Target, a copper/zinc superoxide dismutase from Marseillevirus LCMAC202: MQNCQEQIKYYLIYSTMSLDNGLSCVMKCDEGYSHVIVHITYTPTTPGVTFYVKGHKLPSGKKGFHVHQTGNLQDGCTTLGPHYNPTRVTHGGLNEPNAHRGDLGNIIVDKSGNCEMKIYSRYLTLSELLGRSLVIHTNQDDLGRGGNPESLKTGNSGSRMCCGVIGYA

Starting binder, an 87-residue minibinder: MTKNELYNKLDKEADELFEKSGPKSEEEAKKLFAKFIPEFLKKNGFKDISEAYDSFGYKKYDFLAIIQDIFQEAFELYKVKQKEKKQ

A model of the two together, with the target as the first chain:
């Protein structure tokens, strides 16, 4: 009895250790010379995950950033499905309790086309992300605050400019 | 006032706070923002943080997480703007 429980506990520990290096997403953008890599790890000492975003040669400004439902790239970013939304709620901002779980707010791209920033998601786990996707949109995400119906669906973020599948790092 | 109206106003005022104050580090920016929040809430009709999150039906830590995310986005934007001024 105790030996069986210890073996199950040991197995669960080793299973979670397979994620020690975190997750990675290399994104393909509409502009082929653009380059985006996202590394995702558990956040030390707190629940949730941190996305480490590094991008180059992107259009400047704030850009909507989301986890999308699937990793299906059969028709580019189109087949990735909607924002990851297991609780079936409307679009919102990062870490809002009633927003899509995949709603990550905005990345910020400087005038030189570079982005280097961290995004902390309080609610996400690494295991639920594996095999899904990340999308950077053409427009700023209004965080569900735009006052029109599209705001509550997509944040008025526009087209899917960059996307990639989330895999083991 | 709705929570979205408050958040939009806080977004704007956080940007203004950092532009005016010119924090030289993330730690300095956090101190400025933490001092600013109670005054911001009082100005907008809330006695304290508890009254704000209770009125919106939020738990304390959910509300605080949103406030921290507003801080982080504002400070990231501020850092980008400072880098651009030096170029």
């Amino acid at each position: 009895m105790q030996n069986c429980q210890e073996q199950i506990k040991y197995y669960l520990i080793y299973s979670t250790m397979s994620l020690d290096n975190g997750l990675s997403c290399v994104m393909k953008c509409d502009e082929g010379y653009s380059h985006v890599i996202v590394h995702i790890t558990y956040t030390p000492t707190t629940p949730g995950v941190t996305f480490y975003v590094k991008g180059h040669k992107l259009p400047s400004g704030k850009k909507g950033f989301h986890v999308h439902q699937t990793g299906n790239l059969q028709d580019g970013c189109t087949t990735l499905g909607p924002h990851y939304n297991p609780t079936r709620v409307t679009h919102g901002g990062l870490n809002e309790p009633n927003a899509h779980r995949g709603d990550l707010g905005n990345i910020i791209v400087d005038k030189s086309g570079n982005c280097e920033m961290k995004i902390y998601s309080r609610y996400l786990t690494l295991s639920e992300l594996l095999g899904r996707s990340l999308v950077i949109h053409t427009n700023q995400d209004d965080l569900g605050r735009g006052g029109n119906p599209e705001s509550l669906k997509t944040g008025n973020s526009g087209s899917r400019m960059c996307c990639g599948v989330i895999g083991y790092a | 006032m709705t929570k979205n109206e408050l958040y939009n106003k806080l977004d704007k005022e956080a940007d203004e706070l950092f532009e005016k104050s010119g924090p030289k580090s993330e730690e300095e920016a956090k101190k400025l923002f933490a001092k600013f929040i109670p005054e911001f809430l009082k100005k907008n009709g809330f006695k304290d943080i508890s009254e704000a999150y209770d009125s919106f039906g939020y738990k304390k830590y959910d509300f605080l997480a949103i406030i921290q995310d507003i801080f982080q986005e504002a400070f990231e934007l501020y850092k980008v703007k400072q880098k651009e001024k030096k170029q």

In the starting model, the binder's fourth helix lay across the target's strand residues K62, I108, D110 and M117 and reached loops carrying L94 to P97, K111, R122 and Y123. The binder's first helix met another target loop at R145. The structures and binding effects described here, however plausible, are computed predictions rather than measurements.

Each variant was built on the best design so far, the incumbent, and compared with it. Substitutions always refer to the binder.

## Variant 1: E76Q

E76Q, in the fourth helix, improved predicted binding. The glutamate had rested against target M117. Glutamine kept that contact, reached target I108 as well, and formed a hydrogen bond with the backbone of target E116.

The two side chains are nearly the same size, but glutamine is neutral and its amide can donate a hydrogen bond. That probably suited a spot combining hydrophobic side chains with an accessible backbone. This variant became the incumbent.

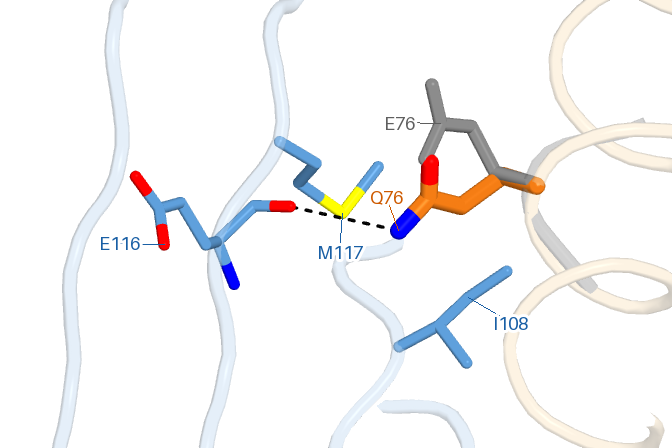
E76Q beside target I108, E116 and M117, with the old side chain in gray, the new one in orange and target residues in blue. The close-ups each come from a single predicted structure, whose polar contacts are dashed; the text follows the consensus of the predictions, so the two can differ.

## Variant 2: Y61D

With Y61D, also in the fourth helix, predicted affinity increased greatly. Tyrosine had only grazed target R122, and aspartate did no more. The new contacts appeared elsewhere, as target E96 gained a salt bridge from binder K3 and a hydrogen bond from binder Y58.

A small acidic residue near an arginine may be electrostatically favorable, and removing the ring may have let the binder settle differently. The contacts at position 61 alone did not explain so large a gain. D61 was carried forward.

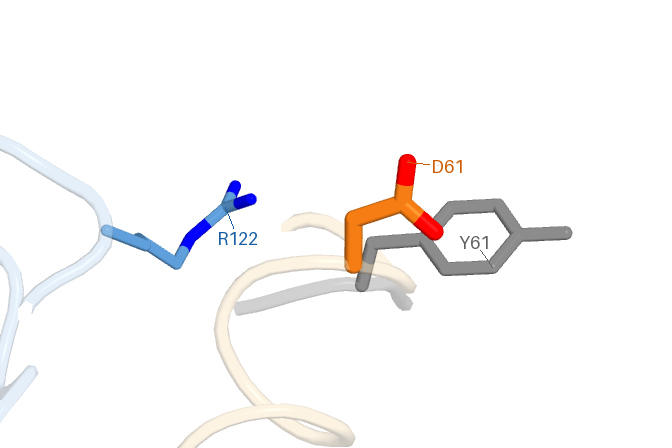
Y61D shown with target R122.

## Variant 3: Q76F

Q76F made the design far less likely to bind, by the model. Glutamine had fitted against target I108 and M117 while bonding to the backbone of E116. With phenylalanine, no reliable bound arrangement emerged, so there were no new contacts to inspect.

An aromatic ring might seem a natural partner for isoleucine and methionine. However, it is bulky and rigid and cannot replace the amide's hydrogen bond, and either problem could have been responsible. The incumbent kept Q76.

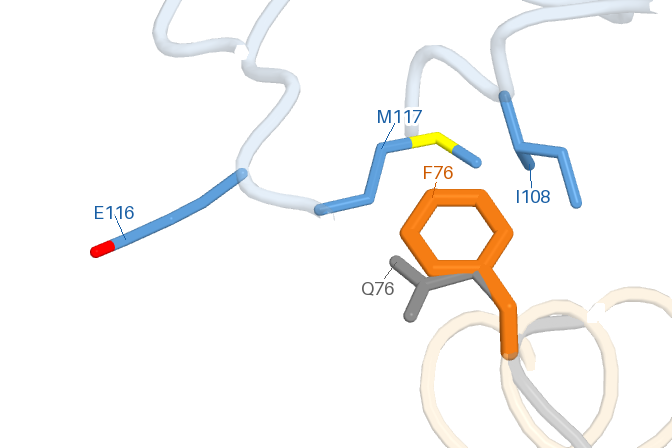
Q76F laid onto the earlier design's pose, with target I108, E116 and M117.

## Variant 4: E73R

E73R, in the fourth helix, was far inferior by the score. The glutamate had formed a salt bridge with target K62, whereas the arginine variant could not be placed on the target with confidence.

Reversing the charge would both remove that attraction and bring a long, positive side chain toward the lysine. This was the likeliest explanation, although the loss of the acid and the arrival of the base could not be separated. E73 stayed.

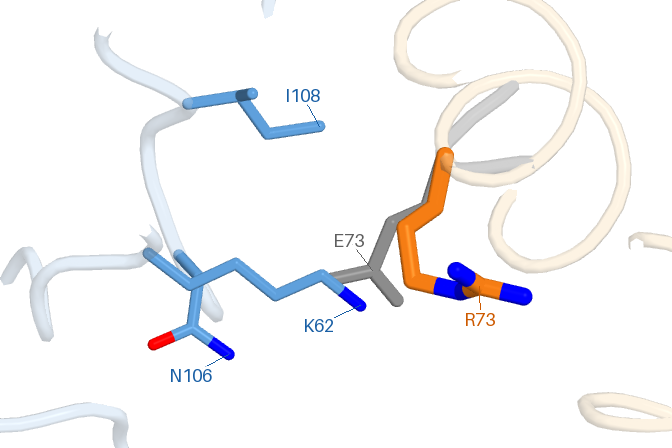
E73R superimposed on the earlier design's pose, near target K62, N106 and I108.

## Variant 5: Y58L

Predicted binding improved with Y58L, in the loop before the fourth helix. Tyrosine had leaned on target P97 and hydrogen-bonded to target E96, while leucine merely brushed P97. Elsewhere, binder A65 came to rest against target R122, but the salt bridge from binder K3 to E96 and a hydrogen bond from binder N8 to target R145 disappeared.

The smaller side chain may have allowed the helix to seat better, though the contacts gave no clear reason for the gain. The links to E96 that had appeared with Y61D were evidently dispensable. L58 joined the incumbent.

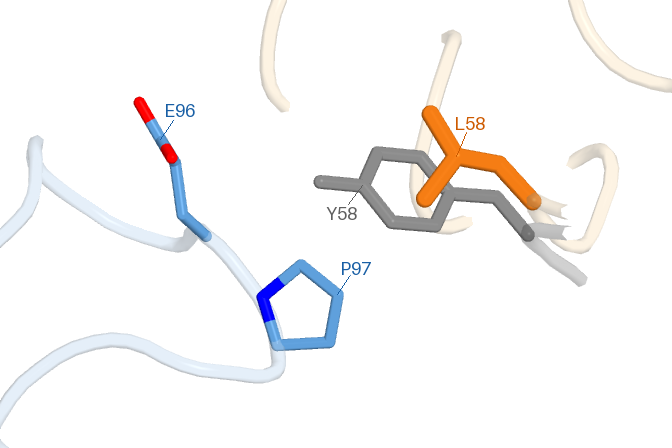
Y58L next to target E96 and P97.

## Variant 6: A65R

A65R, in the fourth helix, left predicted binding essentially unchanged. Alanine had touched target R122, and arginine lay against target N95 and Y120 instead. The backbone of binder D61 also picked up a hydrogen bond to R122.

There was apparently room for a long side chain here, but whatever it gained may have been offset by placing a positive charge near R122. The incumbent retained A65.

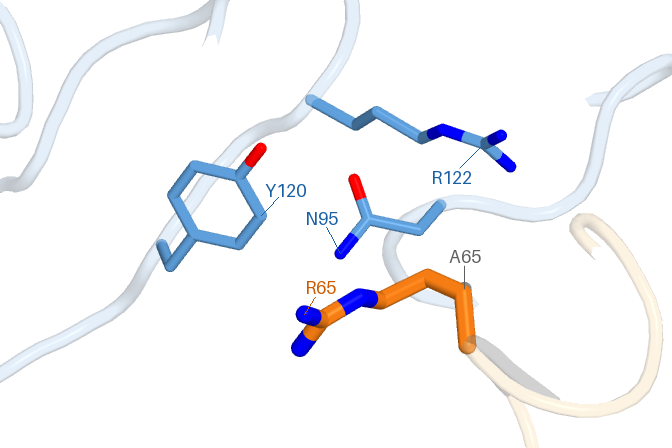
A65R among target N95, Y120 and R122.

## Variant 7: N4R

Predicted affinity decreased sharply with N4R, in the first helix. Both the asparagine and the arginine sat against target R145, so the contact partner did not change.

The chemistry did change, from a small neutral amide to a large cation beside another cation. Repulsion or crowding could have disturbed the way binder Y7, N8 and D11 met R145, although the contacts did not show this directly. The substitution was discarded.

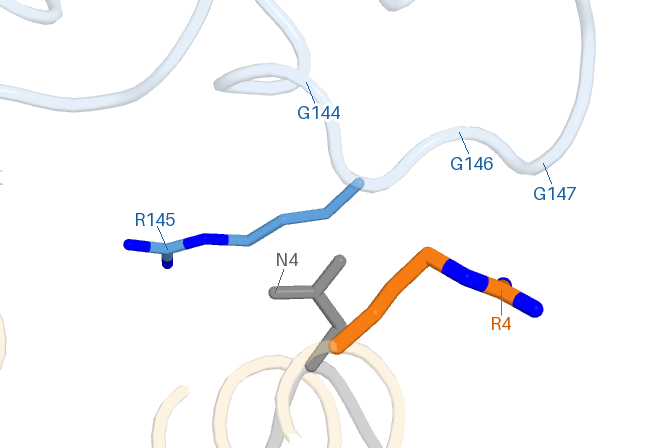
N4R beside target G144, R145, G146 and G147.

## Variant 8: D61Y

D61Y, which restored the original tyrosine, reduced predicted binding. As before, either residue made only glancing contact with target R122.

This reversal showed that the preference for aspartate persisted after Y58L, when the extra links to target E96 were already gone. Charge or smaller size at position 61 therefore seemed a better explanation than those particular bonds. D61 remained.

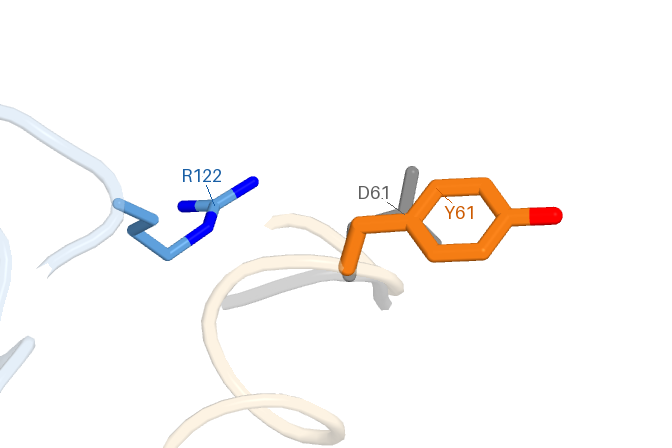
D61Y shown with target R122.

## Variant 9: A65H, D69A and E84D

Together, the fourth-helix substitutions A65H, D69A and E84D increased predicted affinity. Where alanine had simply touched target R122, H65 lay against both Y120 and R122 and formed a hydrogen bond to R122. At position 69, aspartate had contacted target L94 and N95 and hydrogen-bonded to N95, while alanine kept only L94.

Like the glutamate before it, D84 rested on target K111 and bonded to its backbone. It no longer packed against target D110, but its negative charge was close to that acid, a possible penalty.

Histidine offers a flat, mostly neutral ring that can pack and hydrogen-bond, and alanine is a reasonable neighbor for leucine. Either could have contributed, but none of these substitutions was tested alone, so the gain belonged to the set. All three were carried forward.

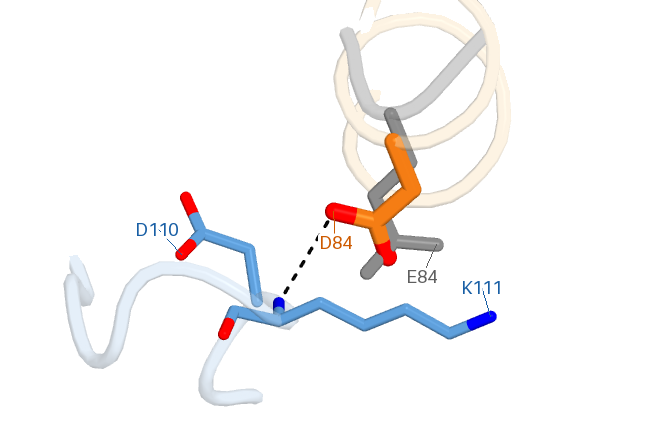
E84D with target D110 and K111, the old binder laid onto the new pose.

## Variant 10: I66V

Predicted binding held steady with I66V, in the fourth helix. Valine lay against target E96 just as isoleucine had. Both are branched hydrophobic residues, and isoleucine's extra carbon apparently added little. With nothing gained, I66 stayed.

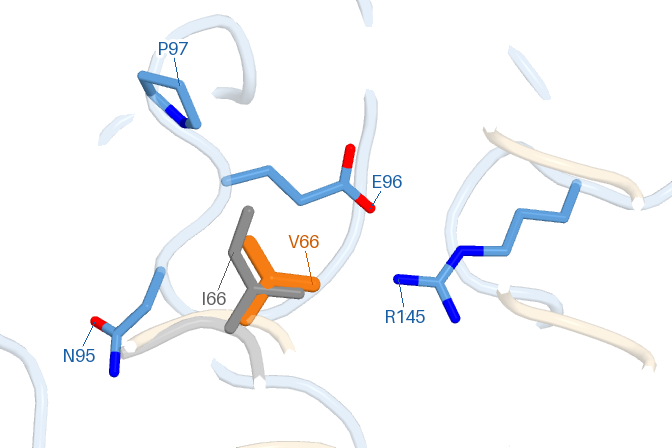
I66V near target N95, E96, P97 and R145.

## Variant 11: F36L

F36L, in the second helix, was expected neither to help nor to hurt. Neither residue had a lasting contact with the target, and the model seemed to tolerate a smaller hydrophobic side chain away from the interface. F36 was kept.

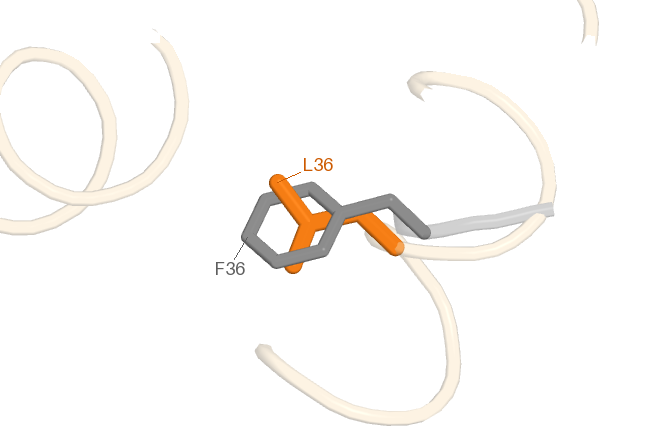
F36L, with no target residue near enough to draw.

## Variant 12: K60E

K60E, near the start of the fourth helix, was about level with the incumbent by the score. Neither lysine nor glutamate engaged the target consistently, though neighboring binder D61 gained a salt bridge with target R122.

That bridge brought no overall benefit. Unlike the charge reversal at position 73, this one involved a residue with no direct partner, which may explain why it was tolerated. The incumbent kept K60.

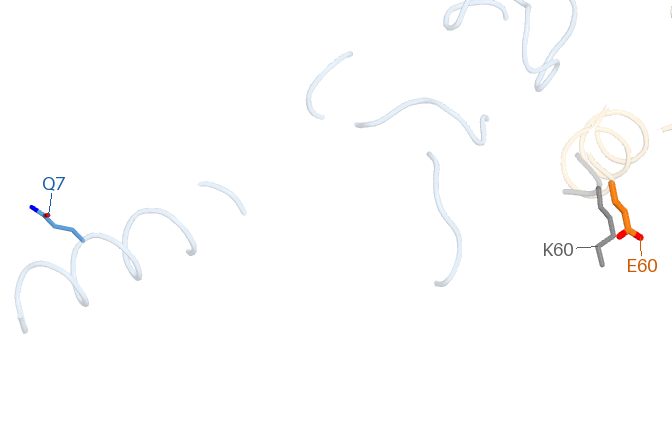
K60E shown with target Q7.

## Variant 13: I67L

I67L, in the fourth helix, made no appreciable difference to predicted affinity. Position 67 had no persistent contact with the target before or after, and the swap preserved both size and hydrophobicity. It was not adopted.

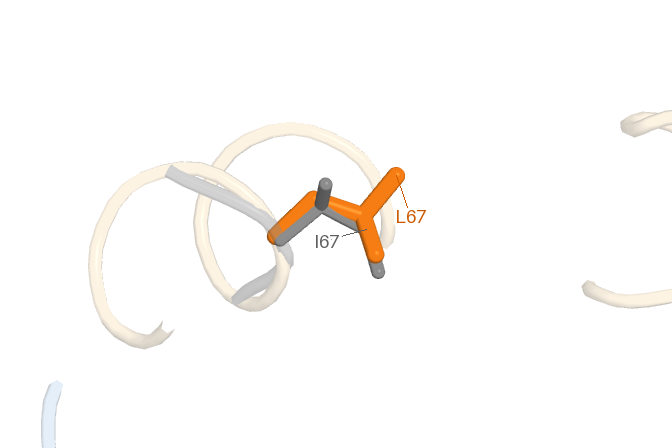
I67L, with no target residue within drawing range.

## Variant 14: I70N

With I70N, again in the fourth helix, the design was about as likely to bind, by the model. Neither side chain made steady contact with the target. Exchanging a hydrophobic residue for a polar one could still affect the binder's own stability, which this comparison did not settle. I70 was retained.

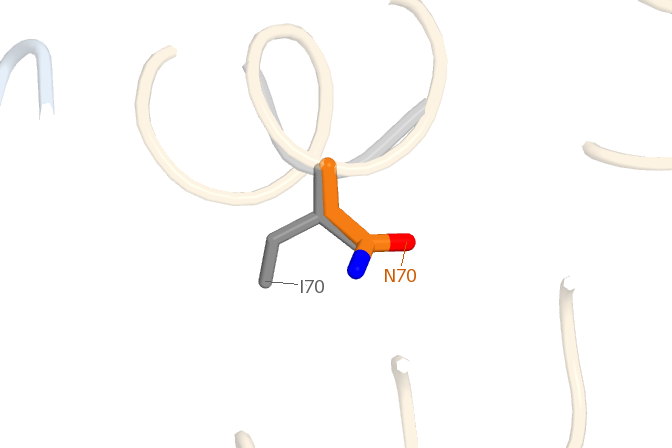
I70N, with no target residue close enough to show.

## Variant 15: E26D

Predicted binding was unchanged by E26D, in the second helix. Glutamate had just reached target K118, and the shorter aspartate lost that marginal contact. The pairing presumably contributed little, despite the opposite charges. E26 stayed in place.

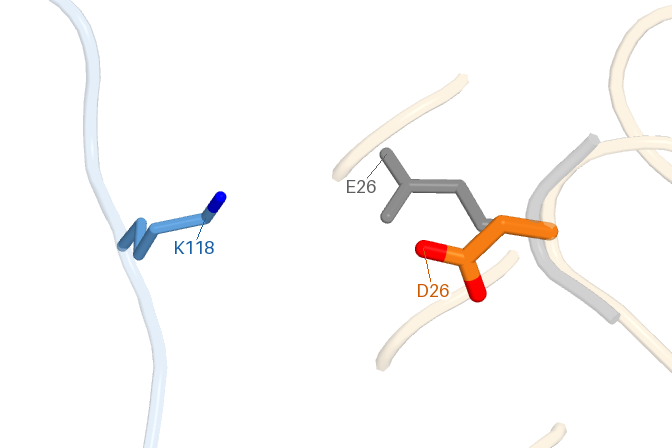
E26D shown with target K118.

## Variant 16: Q76N

Q76N left predicted affinity about where it was. The shorter amide kept target M117, lost I108, and bonded to the backbone of K118 instead of E116.

Other contacts shifted too. The salt bridge to target R122 passed from binder D62 to D61, contact with target P97 passed from binder L58 to I66, and binder Q72 gained a hydrogen bond to the backbone of target Y120. These exchanges may have balanced out. Either amide could evidently find a backbone partner, and the incumbent kept Q76.

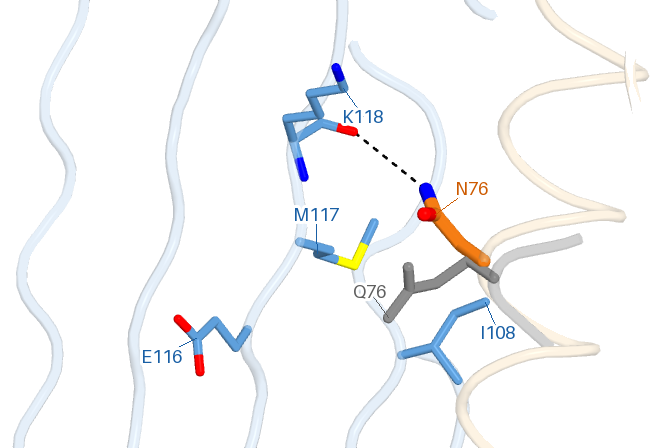
Q76N with target I108, E116, M117 and K118.

## The final design and what the target favors

The best design overall was variant 9, which carried Y58L, Y61D, A65H, D69A, E76Q and E84D. Its predicted binding was greatly improved over the start, and its interface was modelled with confidence.

Final sequence: MTKNELYNKLDKEADELFEKSGPKSEEEAKKLFAKFIPEFLKKNGFKDISEAYDSFGLKKDDFLHIIQAIFQEAFQLYKVKQKDKKQ

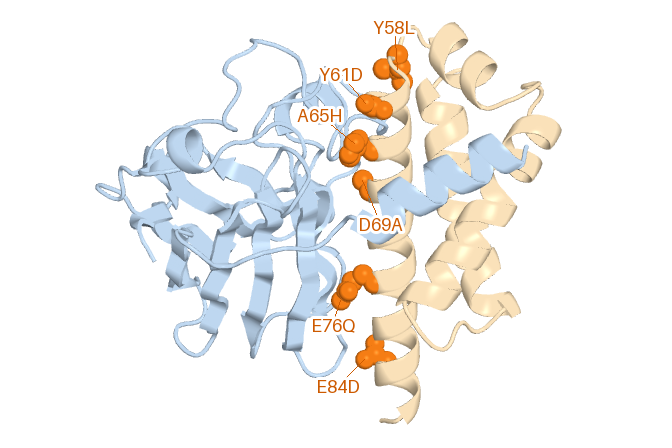
The final complex, with the target in pale blue, the binder in pale orange and the side chains that differ from the start as orange spheres.

The predictions favored an interface carried by the binder's fourth helix, with an acid at position 73 facing target K62 and a neutral amide at 76 beside target M117 and the adjoining backbone. Binder L77 and V80 covered target I108, and binder K83 paired with target D110, though these positions were never varied.

Around target P97, Y120 and R122, the model preferred leucine to tyrosine at binder position 58 and aspartate to tyrosine at 61, while the unvaried D62 supplied a salt bridge. Isoleucine and valine served equally at 66. H65, A69 and D84 were favored only as a set. In the first helix, N4, Y7, N8 and D11 met target R145 with neutral or acidic side chains.

The substitutions to avoid, according to the predictions, were arginine at 4 or 73, where it would face a positive target residue, and an aromatic ring at 61 or 76. The changes tried at 26, 36, 60, 67 and 70, on the fringe of the interface or outside it, offered no predicted gain.